# Side-chain changes in a nanobody against a DUF1364 protein

The starting design is a 122-residue nanobody (VHH) that sits against a mostly helical face of a DUF1364 domain-containing protein from Gammaproteobacteria. All structures and binding outcomes here are computed, not measured in the lab.

Target sequence: MRATRPKSSRIRQSARGMECQVRVPGVCNRDPDTVVLAHLNGAGVGMKNPDWQAAYACSACHSWLDGGYTQTVTRHYRDLLHLEGVIRSQPLMVDEGLIVIKGAA

Starting design: QVQLVESGGGLVQAGGSLRLSCAASGFTKSINAMAWFRRAPGKEREFVAAILMLIIMTFYTDSVKGRFTISRDHAKNTVSLQMNSLRPEDTAVYYCAAFILKKRSNEINIYWGQGTRVTVSA

Structure prediction before any mutation:
């Protein structure tokens, strides 16, 4: 499958108002007005992490990913929840027309 | 019955290469992502690399960027991890994981393989 490369500012602007997709139990504030992009590490040598490879995360979950998790859980669990957030966010970006998949059924 | 089977582990000298494979079978639903995690002796399991299937995208932890490459063979339902320029700190059991998103509930089921051992000698 192949995707078009969207404008970073459109995806970044789309985040406010989306439901949080990281949804850390006991942490997530479920406030769509605070949702921003939470990027995973880069996609390879010489590649930057584009906004379309990020998770929609509310302010509380974003802060948790950035370090708050160390008070309660392991890095392994943190990494799983971040990746899950990215997996949930990508179809939403497609549904909103921010990423177009040519040839996908 | 869903199953993930890793292969390709072994002993290798520092600077060498290995290619790990993960064969997925028994899945009736599309896999949304596959990933490699590793657990070094005395350490917690950590993320290594992932590949998303809806839009092919790859992600790597910082310590392996430029050395490891995750790829898929869609026809074989296999994900591979090419590991180059191996270092002793890459010594770990490497686990394959598959992620399936249930769209209605927005929940993710994670399936894990049994792991394959990689040892990098100095």
């Amino acid at each position: 499958m192949r995707a078009t490369r969207p404008k970073s500012s459109r995806i970044r602007q789309s985040a406010r108002g989306m439901e949080c997709q990281v949804r850390v139990p006991g942490v997530c504030n479920r406030d769509p007005d605070t949702v921003v992009l939470a990027h995973l590490n880069g996609a390879g040598v010489g590649m930057k992490n584009p906004d379309w490879q990020a998770a929609y995360a509310c302010s509380a979950c974003h802060s948790w990913l950035d370090g708050g998790y160390t008070q309660t859980v392991t890095r392994h669990y943190r990494d799983l929840l971040h990746l899950e957030g990215v997996i949930r966010s990508q179809p939403l970006m497609v549904d909103e027309g921010l990423i177009v998949i040519k040839g996908a059924a | 019955q869903v199953q993930l089977v890793e292969s390709g582990g072994g002993l290798v000298q520092a600077g060498g290469s290995l290619r790990l494979s993960c064969a997925a079978s028994g899945f009736t639903k599309s896999i949304n992502a596959m990933a490699w995690f590793r657990r070094a002796p005395g350490k917690e399991r950590e993320f290594v690399a992932a590949i998303l299937m809806l839009i092919i995208m790859t992600f790597y932890t910082d310590s392996v960027k430029g050395r490891f490459t995750i790829s898929r063979d869609h026809a074989k339902n296999t994900v591979s991890l090419q590991m180059n320029s191996l270092r002793p700190e890459d010594t770990a059991v490497y686990y394959c994981a598959a992620f399936i998103l249930k769209k209605r509930s927005n929940e993710i089921n994670i399936y894990w393989g049994q792991g394959t051992r990689v040892t990098v000698s100095a």

Numbering is sequential along each chain, not by an antibody scheme. The binder's framework meets target H76, D79 and L80, while F99 and I108 of CDR3 together cover target L80, L83, E84, I87 and R88. CDR2 spans target L40, W52, Q53, V86 and Q90 and reaches target I99 and I101.

Each mutant is made from the template, the best design so far, and its changes are carried forward only if it ranks higher.

## 1. N106G

Modeling suggests that the binder roughly retains its affinity upon N106G. In CDR3, N106 hydrogen-bonds to target Q21 and contacts R23 and R88, whereas glycine keeps only a backbone bond to R88. The asparagine side chain therefore appears dispensable, although the template keeps it.

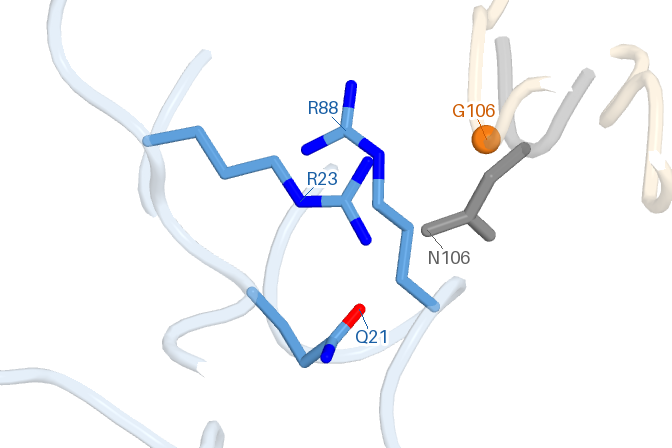
N106G beside target Q21, R23 and R88, with the old side chain gray, the new one orange and target residues blue. Only one of the repeated predictions is pictured each time, with dashes for its possible hydrogen bonds; a bond that most other predictions lack is treated as absent in the text.

## 2. F59I

In the F59I mutant, predicted recognition of the target improves, making it the new template. F59 in CDR2 touches target L40, Q53 and V86, but isoleucine touches only L40. Nearby, binder L52, L54 and I55 gain contacts with target I87, Q90 and W52, respectively, while a few others lapse. The smaller side chain may let CDR2 settle more favorably.

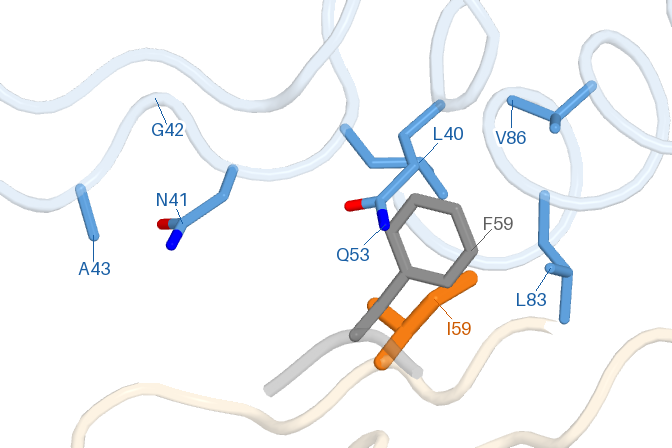
F59I with target L40, Q53, L83 and V86.

## 3. I55W/E107D/I108F

Between I55W/E107D/I108F and the template, the predicted binding advantage goes to the template. Binder D107 forms a salt bridge with target R88, and F108 keeps isoleucine's partners, but W55 loses target W52 and I99 and the pose shifts. The added bulk may be responsible, though no change is isolated.

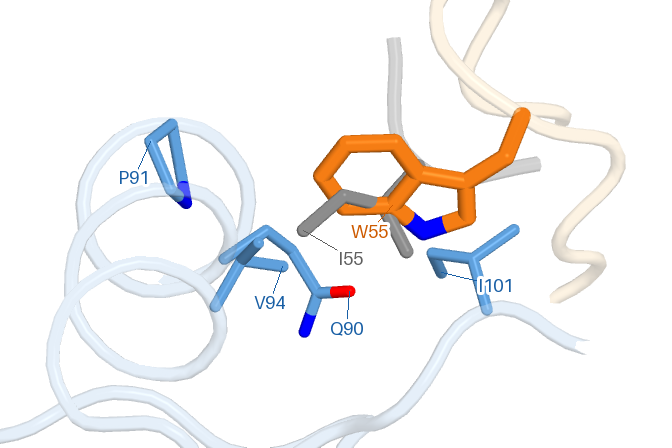
I55W near target Q90, P91, V94 and I101, with the old binder laid onto the new pose.

## 4. S105D/E107K/I110T

The S105D/E107K/I110T mutant is expected to lose affinity. CDR3 positions 105 and 107 only graze target R23 and R88, before and after. Binder I110 rests on target L80, whereas threonine merely brushes E84. Lost hydrophobic contact could explain the decline, as could a lysine near the target's positive R88.

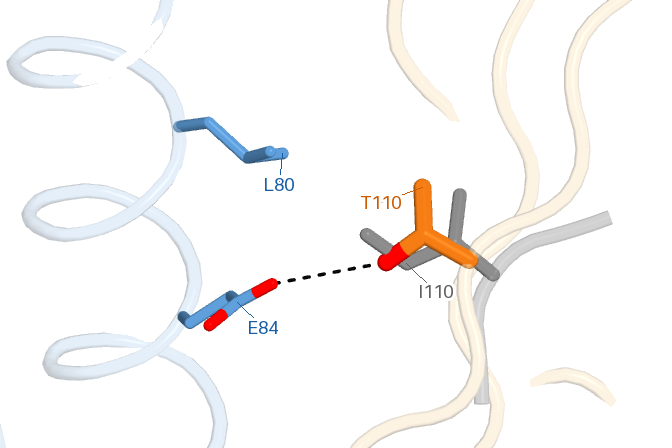
I110T with target L80 and E84.

## 5. L52K

The L52K mutant shows greatly reduced binding in the model. L52 in CDR2 lies against target I87, while lysine instead hydrogen-bonds to Q90. Binder L54 and I55 lose their packing against Q90, and L54 also leaves target P91. One hydrogen bond probably cannot repay placing a charge in this largely nonpolar patch.

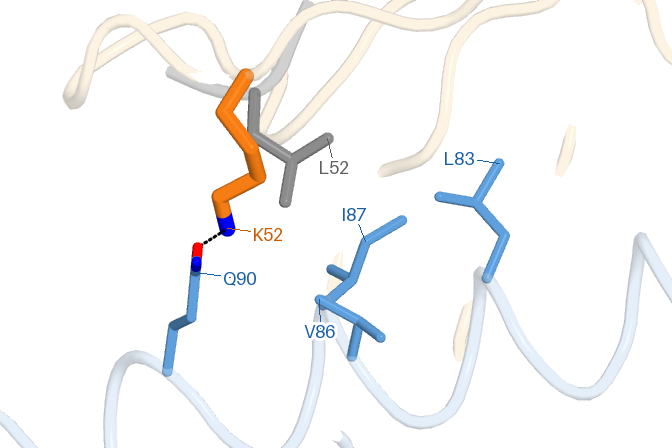
L52K with target L83, V86, I87 and Q90.

## 6. L101Y

Modeling suggests that affinity stays about level upon L101Y, so the template stands. In CDR3, tyrosine keeps leucine's contact with target R88 and adds P91, while binder N106 stops packing against R88. The site seems to accept a ring without rewarding it.

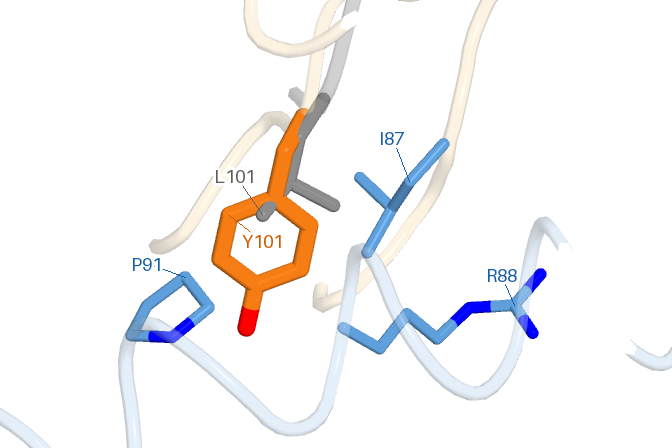
L101Y with target I87, R88 and P91.

## 7. N32S/L52D/M57I

In the N32S/L52D/M57I mutant, predicted recognition is far poorer than in the template. Binder positions 32 and 52 both withdraw from target I87, and position 57 trades target Q53 for W52. As with L52K, binder L54 loses target Q90 and P91. That parallel suggests charge at 52 is costly, although the other changes may contribute.

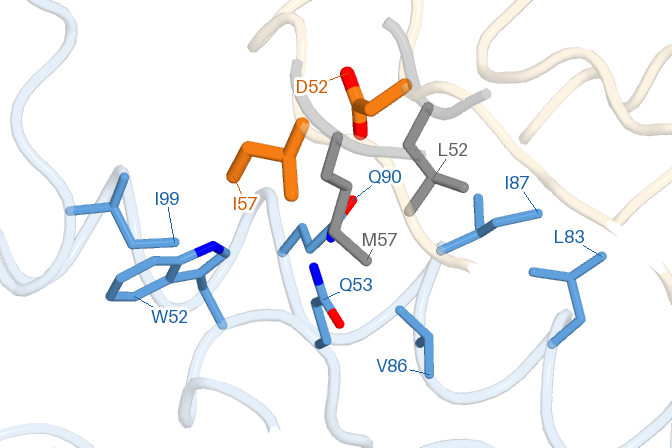
M57I and L52D with target W52, Q53, I87 and Q90.

## 8. S30A

S30A against the template is a near tie in predicted binding, and the change is not kept. Neither serine nor alanine at this CDR1 position contacts the target consistently, which probably explains why the hydroxyl matters little.

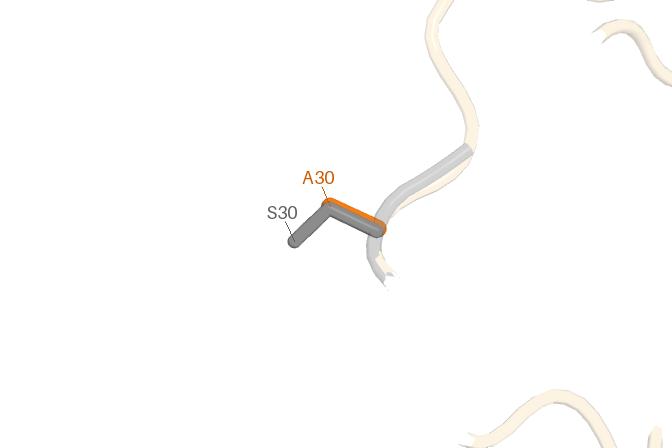
S30A, with no target residue close enough to be drawn.

## 9. I56V/M57F/K103R

The I56V/M57F/K103R mutant is predicted to gain affinity and becomes the template. Binder M57 touches only target Q53, but phenylalanine also covers L40 and V86, the same trio F59 once contacted. In CDR3, R103 lies against target P91 and forms a salt bridge with D95, where lysine had no stable contact. Binder position 56 stays off the interface. The ring and the salt bridge are both plausible contributors.

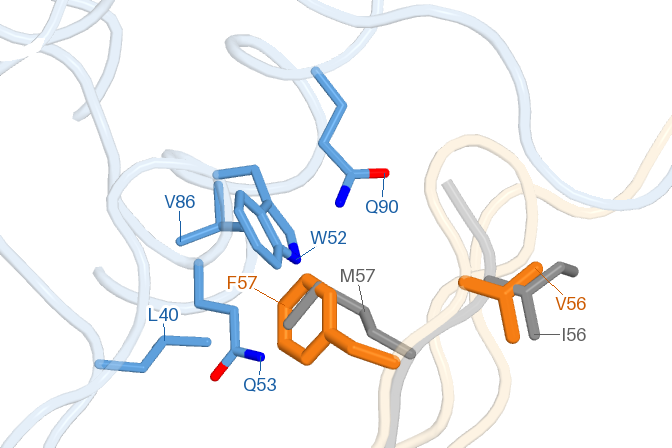
M57F and I56V with target L40, W52, Q53 and V86.

## 10. L52P/I55V/N106G

The L52P/I55V/N106G mutant shows reduced predicted binding. Binder P52 loses target I87, and the shorter V55 no longer reaches target M93 and V94. Since N106G alone was about neutral on an earlier template, the thinner CDR2 packing is the likelier cause.

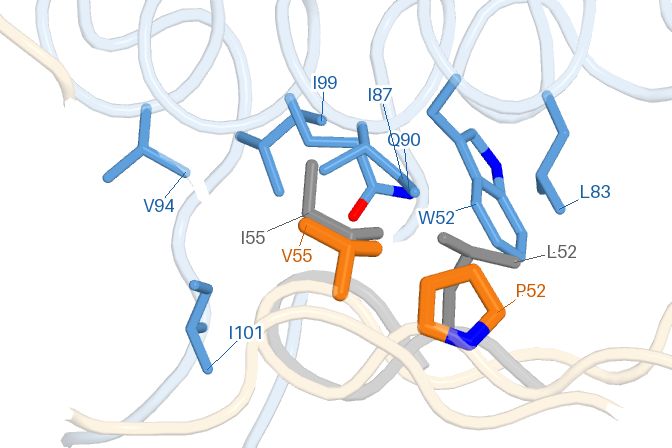
I55V and L52P with target W52, I87, Q90, V94 and I99.

## 11. I108Y

Modeling suggests that the binder loses much of its affinity upon I108Y. I108 in CDR3 sits against target E84, I87 and R88. The mutant cannot be placed reliably on the target, so contacts cannot explain the result, and crowding by the larger ring remains a guess.

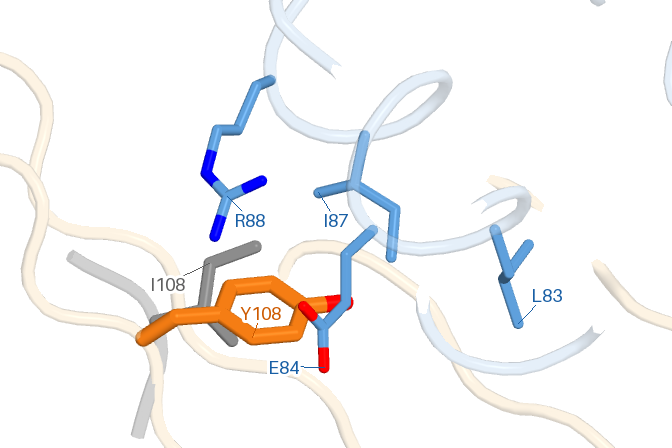
I108Y with target L83, E84, I87 and R88.

## 12. F57Y

In the F57Y mutant, computed recognition is far poorer than in the template. Tyrosine hydrogen-bonds to target Q53 but gives up L40 and V86, and binder I55 loses its backbone bond to target Q90. Accommodating the hydroxyl appears to draw the ring off its nonpolar partners.

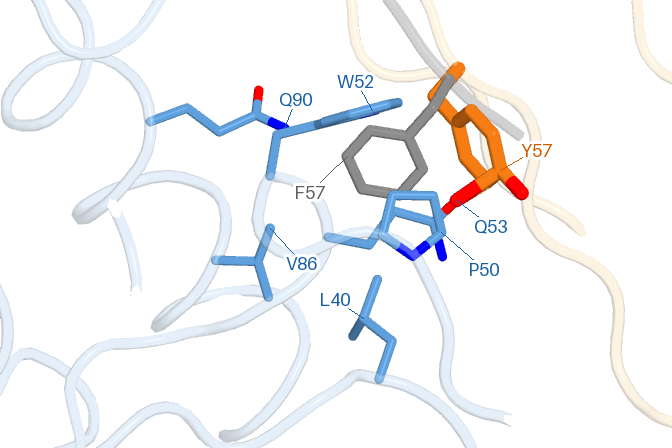
F57Y with target L40, W52, Q53 and V86.

## 13. I55T

Comparing I55T with the template, predicted binding favors the template. Binder I55 nestles among target W52, Q90, M93, V94 and I99, while threonine offers only a hydrogen bond to Q90. A small polar side chain apparently leaves this mostly hydrophobic pocket underfilled.

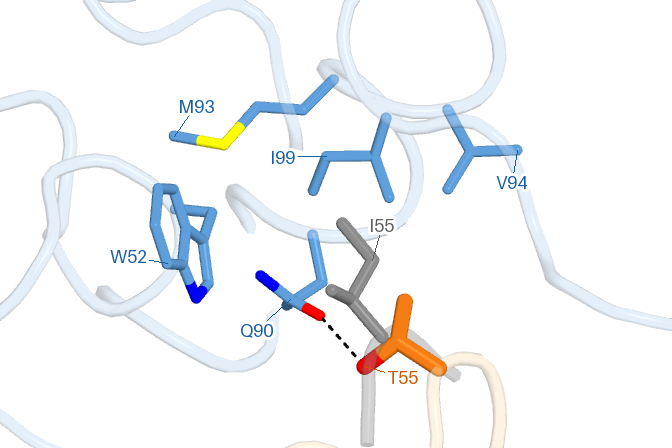
I55T with target W52, Q90, M93, V94 and I99.

## 14. I55F/F99Y/I108D

The I55F/F99Y/I108D mutant is expected to lose affinity sharply. The pose shifts, and binder F55 touches only target A3 and W52, leaving most of the pocket. Binder Y99 loses target L83, and D108 exchanges isoleucine's packing for a salt bridge with target R88. Three nonpolar anchors are disturbed together, so the loss cannot be assigned to one.

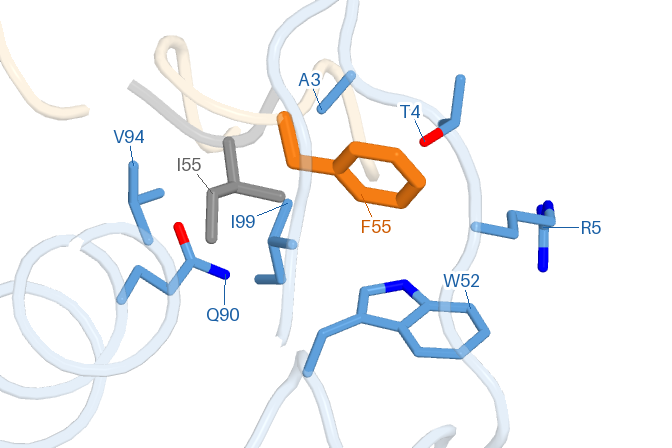
I55F with target A3, W52, Q90, V94 and I99.

## 15. F57Q

The F57Q mutant shows reduced binding in the model. Glutamine hydrogen-bonds to target Q53 and touches W52 but, like tyrosine, loses L40 and V86. Both mutants suggest that nonpolar coverage here outweighs a hydrogen bond. Glutamine's flexibility may explain its milder penalty.

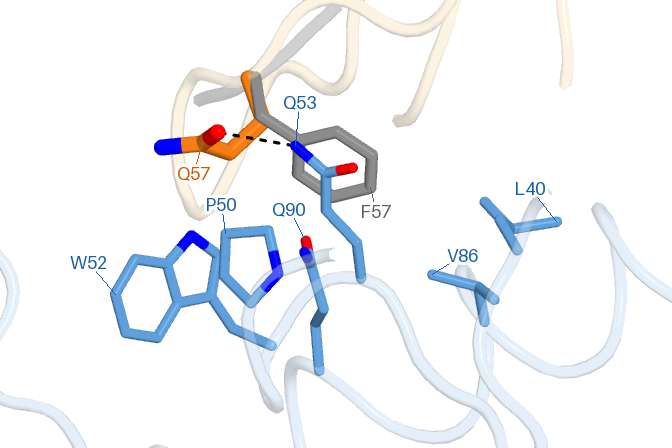
F57Q with target L40, W52, Q53 and V86.

## 16. L54F/F57L/L101V

Modeling suggests a large loss of affinity upon L54F/F57L/L101V. Binder F54 keeps target I101 but loses Q90, P91 and V94, and binder L57 retains only target Q53. Binder V101 swaps target R88 for I87. All three side chains stay hydrophobic, which points to poorer shape fit.

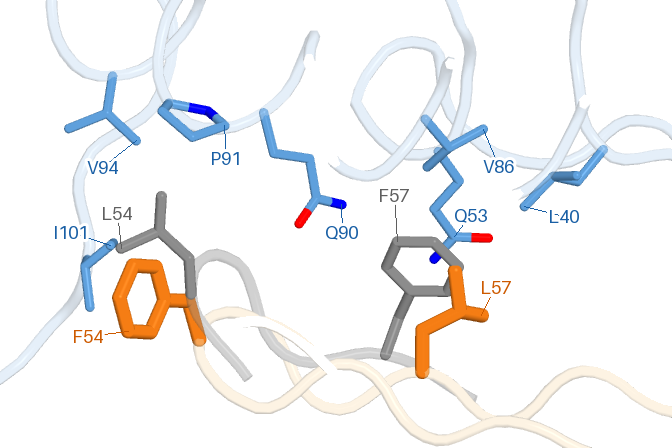
L54F and F57L with target L40, Q53, V86, Q90, P91, V94 and I101.

## Final design

The best design carries I56V/M57F/F59I/K103R. It is predicted to bind far better than the starting design, and its interface is modeled with confidence.

Final sequence: QVQLVESGGGLVQAGGSLRLSCAASGFTKSINAMAWFRRAPGKEREFVAAILMLIVFTIYTDSVKGRFTISRDHAKNTVSLQMNSLRPEDTAVYYCAAFILKRRSNEINIYWGQGTRVTVSA

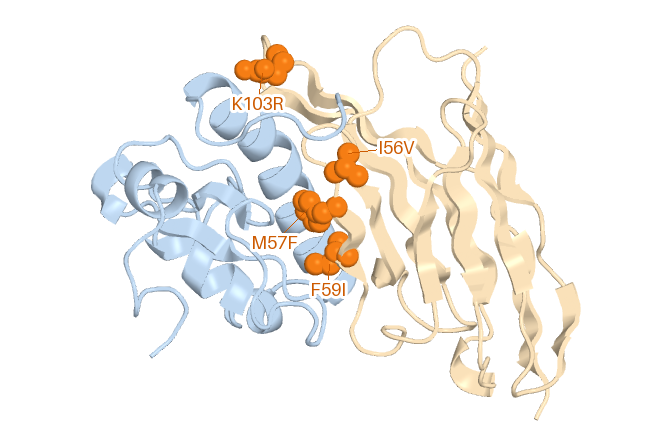
The final complex, with the target pale blue, the binder pale orange and side chains that differ from the start as orange spheres.

## What the target wants from a binder

The predictions favor a closely fitted, nonpolar CDR2: L52 on target I87, L54 across target P91 and V94, and I55 in the pocket between target W52, M93, V94 and I99. They favor phenylalanine at binder position 57, covering target L40 and V86, beside the smaller isoleucine at 59.

In CDR3, the favored design keeps hydrophobic F99, I108 and I110 along the target helix from L80 to R88. Binder R103 pairs with target D95, though its benefit is not isolated. Binder positions 30, 101 and 106 tolerate alanine, tyrosine and glycine, respectively.

The predictions disfavor charge at binder position 52, polar groups at 55 or 57, and tyrosine at 108. Combined mutants also caution against aromatic rings at 54 and 55. Wherever a side chain trades nonpolar packing for a hydrogen bond or salt bridge, predicted binding falls.